# A nanobody against Importin-4

## The starting interface

The starting design is a nanobody set against a largely helical surface of Importin-4 from Clupeocephala. All structures and binding outcomes here come from computation, not from experiment.

Target: MTEELELILSQLTQPDNAVIQQATVQLKQAFKDPAIIPALCAVMSGSQNPQIRQSAAVMLRLRVKKHWKKINPNDRESLKTVVLQAFMQETEHTVQHSLSQLCAMMVKHETPDRWPDLLQLLNQATKSSNPHDRQVGLCC

Starting nanobody: QVQLQESGGGLVQAGGSLRLSCAASGNIDYIMLSGWYRQAPGKEREFVAGIVYDGPKYADSVKGRFTISRDNAKNTVYLQMNSLKPEDTAVYYCAAYDLEDIELYWGQGTQVTVSS

Backbone model:
Amino acid sequence: MTEELELILSQLTQPDNAVIQQATVQLKQAFKDPAIIPALCAVMSGSQNPQIRQSAAVMLRLRVKKHWKKINPNDRESLKTVVLQAFMQETEHTVQHSLSQLCAMMVKHETPDRWPDLLQLLNQATKSSNPHDRQVGLCC
Amino acid sequence: QVQLQESGGGLVQAGGSLRLSCAASGNIDYIMLSGWYRQAPGKEREFVAGIVYDGPKYADSVKGRFTISRDNAKNTVYLQMNSLKPEDTAVYYCAAYDLEDIELYWGQGTQVTVSS
């Protein structure tokens, strides 16, 4: 699923209508499978292509916005971990922005008590001597 | 639904310039790709220029002559076409890929005619 998803997302950026249309059909089919959530997480945190990492963050934000309660609880917990890890390691500004938007959307659906790792990150980021960590806290 | 409206086409002499505009409206928060394609009579629609998030891409035939840009405040993508040639004569279409609908949307097209 993950390698197939990365290929599909890369094909959406190709300058060929037939390739884009075929990738569109494949992407619509992939979204019918609950495994799309962990696959998007893997692409968001692991793809070597920042545009593909950004696309995964955007699509995860859409799933959170529209279907938070339909995402199984284990995948919701994994998403909380992965988004914070991805945000901490991300160096491309456009991807950082998309990750912050995903995080903000998740906060709309989740009370602070149910996301203690976010609270700990925000507390550590405001006190850290590492400039990158402080920037991460400000973006969240 | 994303709606795209092209403008700025017309008739121009070879060596001249035109600027095309594509205004996007509707549900636009999740547009991944914005770009321009063109179709000359009897030919297939071909890629001209595109922006994927923040990076421009160009067809080889237009590199150095055409510049794509975006005004995010106006949700508008521009194609500045300089040093126009008769071979650039075509209907120019704006396209945008929306990740919410998982769909490529097209505008109605604007005619560009370059006379010798």

Numbering is sequential along each chain rather than by an antibody scheme. Mutations always refer to the binder.

CDR3 supplies much of the interface. Its Tyr97 lies against target Leu12, Ile20 and Thr24, hydrogen-bonding to the threonine. Binder Leu99 covers target Ser55, Val58 and Met59, and binder Ile102 meets target Leu27, Lys28 and Phe31. The loop's Glu100 and Glu103 form salt bridges with target Lys66 and Lys28, respectively.

In CDR1, Tyr30 rests on target Val58 and Leu62, and Met32 on target Leu12. CDR2's Val52 meets target Thr13, while framework Tyr37 and Phe47 reach target Asn17 and Pro15. This design is the first lead.

## Contacts across the three loops

Step 1 combines Y30H, D54T and E100K and is predicted to be neutral, so the lead stays. The smaller His30 only grazes target Val58 and Leu62, and position 54 remains out of contact. Binder Lys100 still touches target Leu62 but cannot form a salt bridge with Lys66. Binder Glu103 also loses its bridge, suggesting that these charge pairs are dispensable here or that their loss is offset.

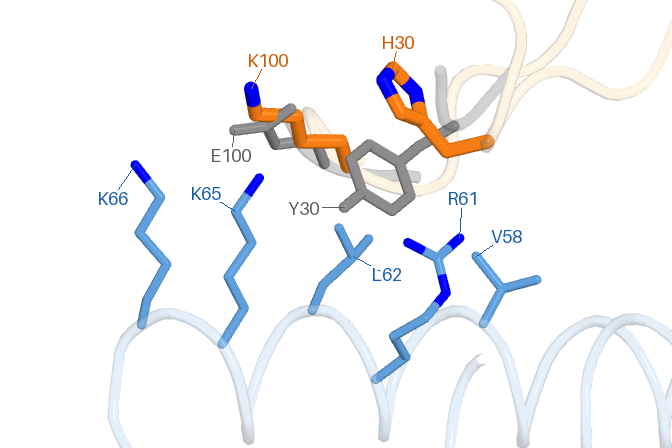
Y30H and E100K near target Val58, Leu62 and Lys66, with old side chains gray, new ones orange and target residues blue. Throughout, dashed lines are the polar contacts of just the one model drawn; the text counts only contacts that most of the models share.

Step 2, V52I with L99Y, is predicted to be severely damaging and is discarded. Binder Ile52 keeps valine's contact with target Thr13. Tyr99 retains leucine's partners and adds a hydrogen bond to target Ser55. The contacts do not explain the decline, though the ring may be too bulky for this site.

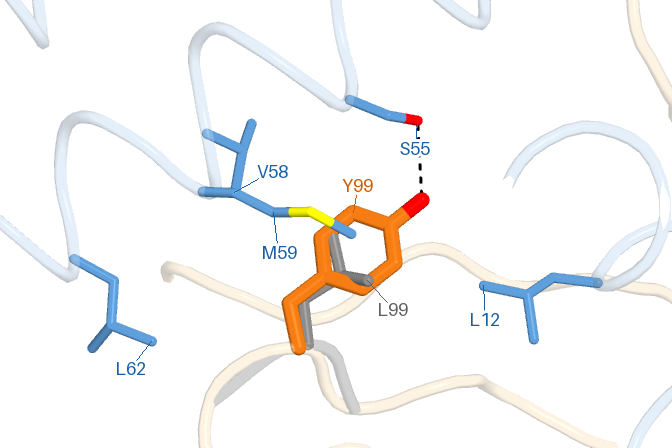
L99Y beside target Ser55, Val58 and Met59.

Step 3 introduces M32F and L104Y; predicted affinity is much lower, and both are dropped. Phe32 trades target Leu12 for the more polar Thr13 and Ser55, while Tyr104 leans more firmly on target Ile20. A rigid ring may be unable to reach where flexible methionine does, but either mutation could be responsible.

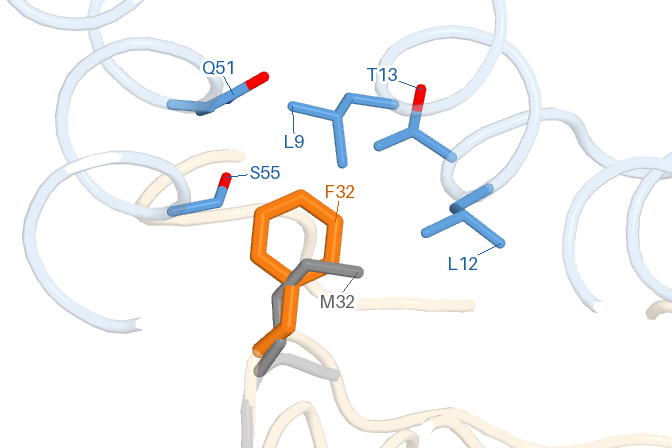
M32F among target Leu12, Thr13 and Ser55.

Step 4 pairs Y30H with V52S and is predicted to improve binding, making it the current lead. Both smaller side chains touch the target more lightly: His30 at Val58, Arg61 and Leu62, and Ser52 at Thr13 and Gln51. Binder Asp29 gains a salt bridge with target Arg61, which may outweigh the looser packing.

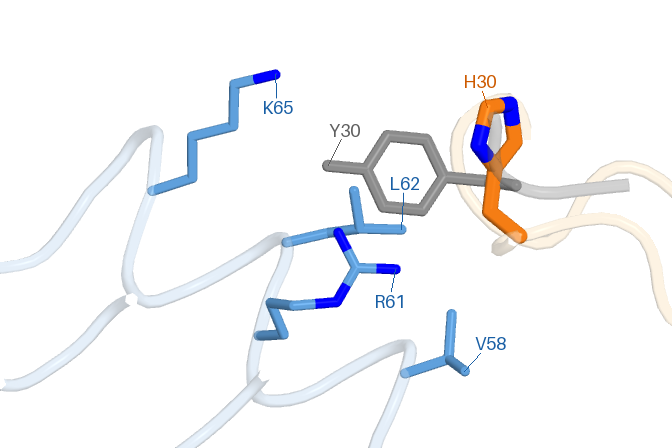
Y30H near target Val58, Arg61 and Leu62.

## CDR3 and the CDR2 edge

Step 5 makes Y97Q, D101E and L104G, which are predicted to be highly deleterious and are not kept. The complex cannot be modelled reliably, so the new contacts are unknown. Previously, binder Asp101 only brushed target Lys28, whereas Tyr97 and Leu104 both rested on target Ile20. Removing the ring and the leucine side chain plausibly strips away important hydrophobic cover.

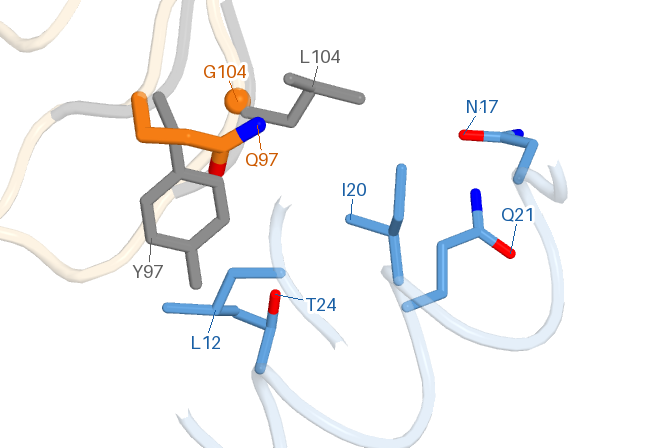
Y97Q and L104G with target Leu12, Ile20 and Thr24.

In step 6, D29E, S52I and Y53N are predicted to be harmful, leaving the lead unchanged. Ile52 gains packing with target Thr13 and Pro15, but the longer Glu29 loses the salt bridge to target Arg61. Asn53 makes only faint contacts where tyrosine lay along target Asn49, Pro50 and Gln51. Either loss could contribute.

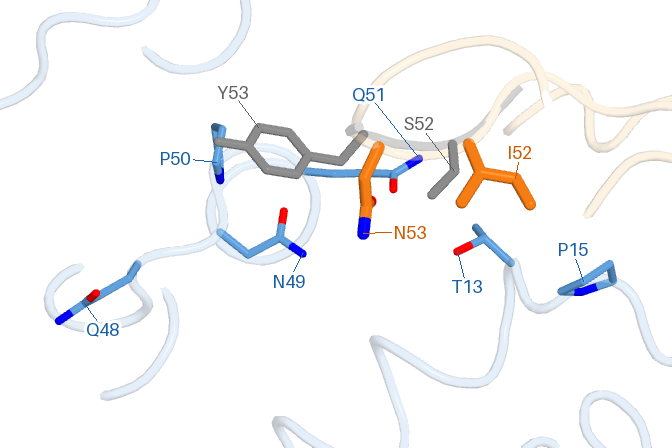
Y53N and S52I near target Thr13, Pro15, Asn49 and Gln51.

Step 7 brings G55T, K57Y and E100A, is predicted to be beneficial, and becomes the current lead. Binder positions 55 and 57, previously without lasting contacts, now both hydrogen-bond to target Gln51, whose amide suits hydroxyl partners. Ala100 gives up the bridge to target Lys66 but still touches Leu62. Binder Tyr37 also gains a hydrogen bond to the backbone of target Pro15. The new polar contacts may explain the gain, though no mutation is tested alone.

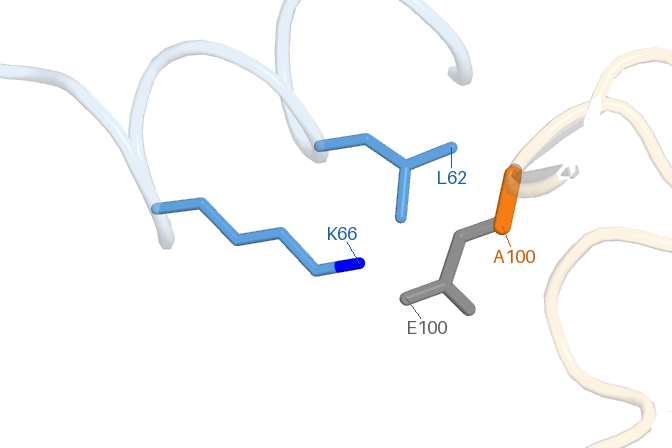
E100A beside target Leu62 and Lys66.

## Around target Gln51 and the interface rim

With S52T, Y53L and E103L in step 8, predicted affinity is far lower, and the lead stands. Thr52 packs against target Gln51. Leu53 shifts toward target Pro50 and Thr94, lacking the hydroxyl through which tyrosine could bond to target Ser55. Leu103 loses the salt bridge to target Lys28, and binder Tyr37 and Thr55 lose their hydrogen bonds. The added packing apparently cannot replace these polar links.

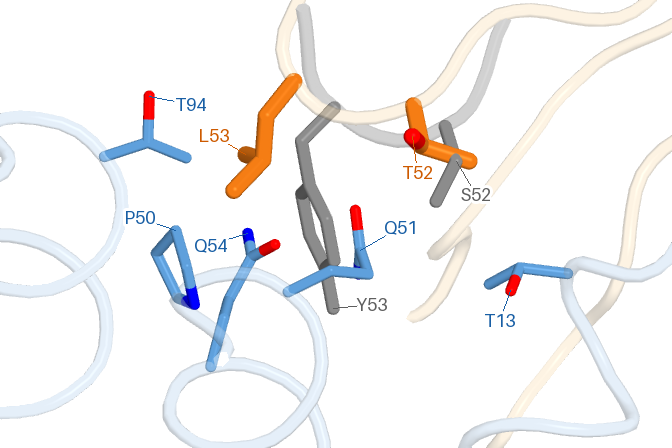
Y53L and S52T near target Thr13, Gln51 and Thr94, with the old binder overlaid on the new pose.

Step 9, D29T plus Y53F, is predicted to impair binding sharply and is set aside. Thr29 hydrogen-bonds to target Arg61, which aspartate now only grazes in the lead. Phe53, however, loses the bond to target Ser55 and moves to target Ser10, Asn49 and Ile52. Binder Thr55 and Tyr57 lose their bonds to target Gln51, suggesting that the Tyr53 hydroxyl helps position CDR2.

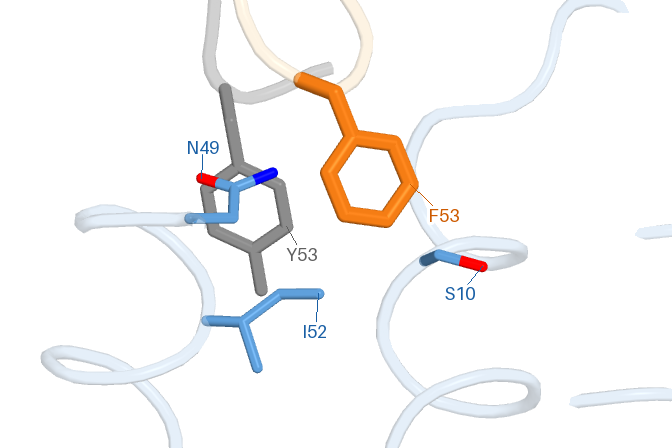
Y53F near target Ser10, Asn49 and Ile52, with the old binder overlaid on the new pose.

Step 10 tests N27T and L104E, which are predicted to be very harmful and are not retained. Position 27 stays clear of the target, and Glu104, like leucine, only skims target Asn17 and Ile20. Binder Tyr37 loses its backbone bond to target Pro15. A charge beside hydrophobic Ile20 may be unfavorable, but the contacts explain little of so large a change.

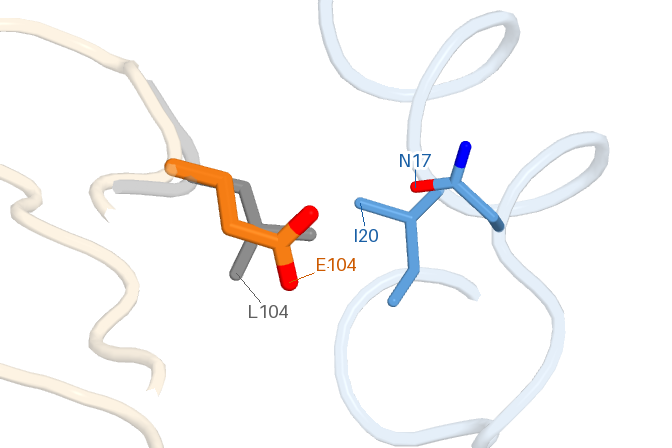
L104E next to target Asn17 and Ile20.

Y53H and L99V, in step 11, are predicted to be strongly damaging, and the lead is kept. No dependable binding arrangement emerges. Histidine may not reach target Ser55 as Tyr53 does, and the shorter valine may underfill the site at target Val58 and Met59. Their effects cannot be separated.

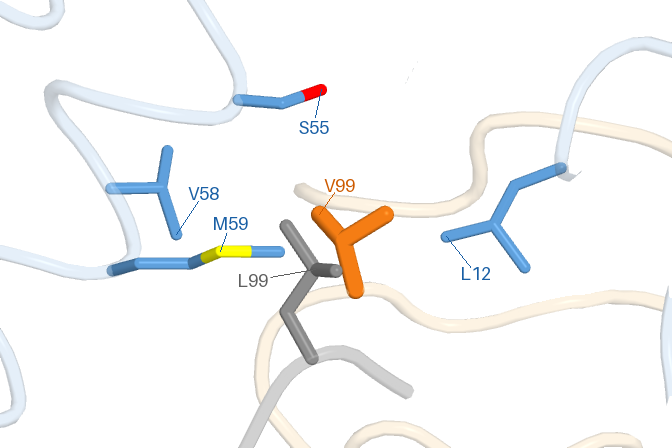
L99V with target Ser55, Val58 and Met59.

## CDR2 packing and its neighbors

Step 12 combines I28T and S52I, is predicted to be advantageous, and becomes the current lead. Position 28 remains away from the target, while Ile52 fills out serine's light contact with target Thr13 and Gln51. Binder His30 gains packing with target Val58 and a hydrogen bond to Arg61. Binder Tyr53 adds a bond to the backbone of target Ser55, although binder Thr55 loses its bond to Gln51. Since Ile52 also appears in steps 2 and 6, any benefit from it seems to depend on the accompanying residues.

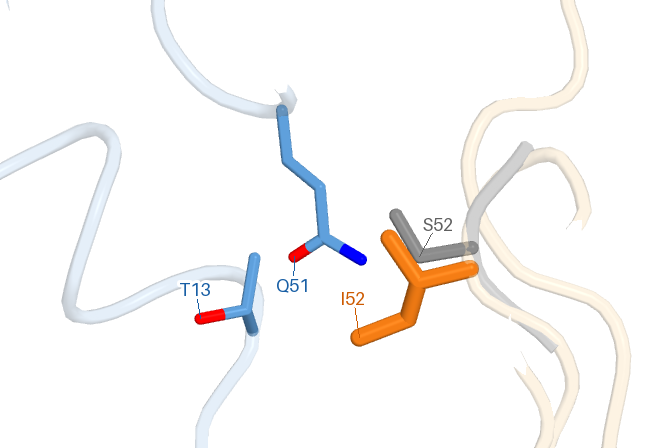
S52I beside target Thr13 and Gln51.

Step 13 makes T28I, D54T and T55E and is predicted to be tolerated, with no gain to displace the lead. Position 28 still makes no lasting contact. Before and after, binder positions 54 and 55 only brush target Thr94 and Gln51, respectively. These sites appear permissive, and the harmless reversal at 28 points toward Ile52 as the useful change in step 12.

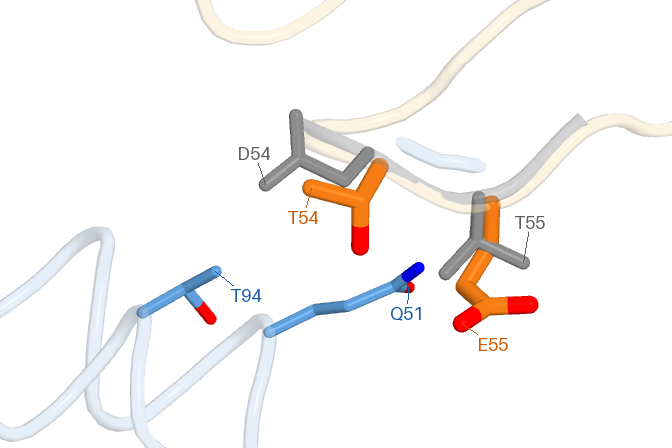
D54T and T55E near target Thr94 and Gln51.

## The hydrophobic patches and nearby lysines

For step 14, M32D with I102L, predicted affinity is much lower, so neither carries forward. Leu102 preserves the contacts with target Leu27, Lys28 and Phe31. Asp32, short and charged, loses methionine's contact with target Leu12, and binder His30 and Tyr37 lose their hydrogen bonds. M32D is the likelier cause, though it is not isolated.

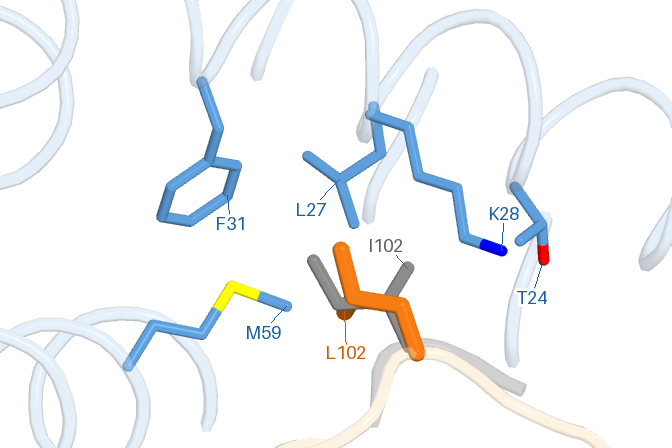
I102L against target Leu27, Lys28 and Phe31.

Step 15 applies D54E, A100V and E103R, is predicted to be highly deleterious, and is rejected. Glu54 reaches target Thr94 more fully, and Val100 keeps alanine's contact with target Leu62. Arg103 loses the salt bridge to target Lys28. Because that bridge also disappears in step 1 without a net penalty, repulsion between like charges or the other mutations may contribute.

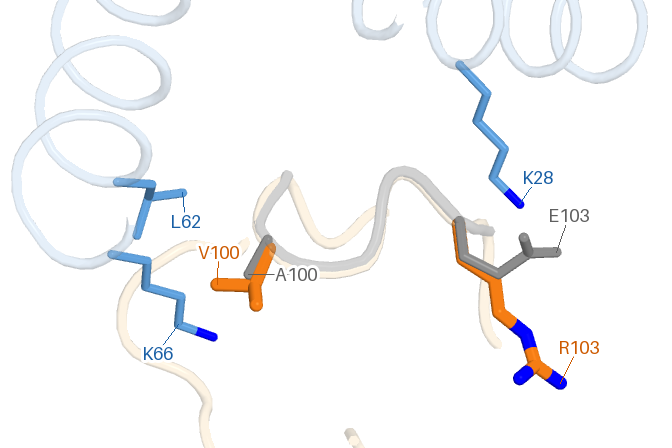
A100V and E103R near target Leu62 and Lys28.

## The complete interface

The best design is that of step 12, carrying I28T, Y30H, V52I, G55T, K57Y and E100A. Its modelled interface is confident, and its predicted affinity is much higher than at the start.

Final nanobody: QVQLQESGGGLVQAGGSLRLSCAASGNTDHIMLSGWYRQAPGKEREFVAGIIYDTPYYADSVKGRFTISRDNAKNTVYLQMNSLKPEDTAVYYCAAYDLADIELYWGQGTQVTVSS

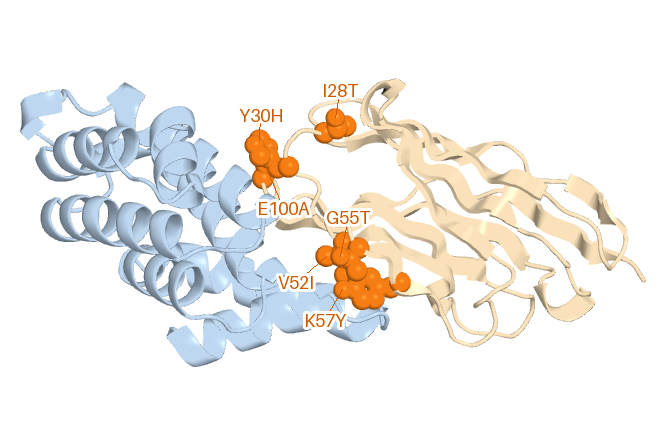
The final complex, with the target pale blue, the binder pale orange and side chains that differ from the start as orange spheres.

The predictions favor a hydrophobic core of binder Tyr97 against target Leu12, Ile20 and Thr24, Leu99 against Val58 and Met59, and Ile102 against Leu27 and Phe31. Flexible, nonpolar Met32 suits target Leu12, and a small Ala100 suffices beside target Leu62.

Around that core, they favor binder Ile52 for packing with target Thr13 and Gln51, and hydrogen bonds from His30 to target Arg61, Tyr53 to Ser55, Tyr57 to Gln51 and Tyr37 to the Pro15 backbone. Acidic binder Glu103 complements target Lys28.

The predictions discourage replacing binder Tyr53, Tyr97 or Leu104, resizing Leu99, placing a ring or an acid at 32, and removing the acid at 103. Each of these was tried alongside other mutations, so its individual cost remains an inference.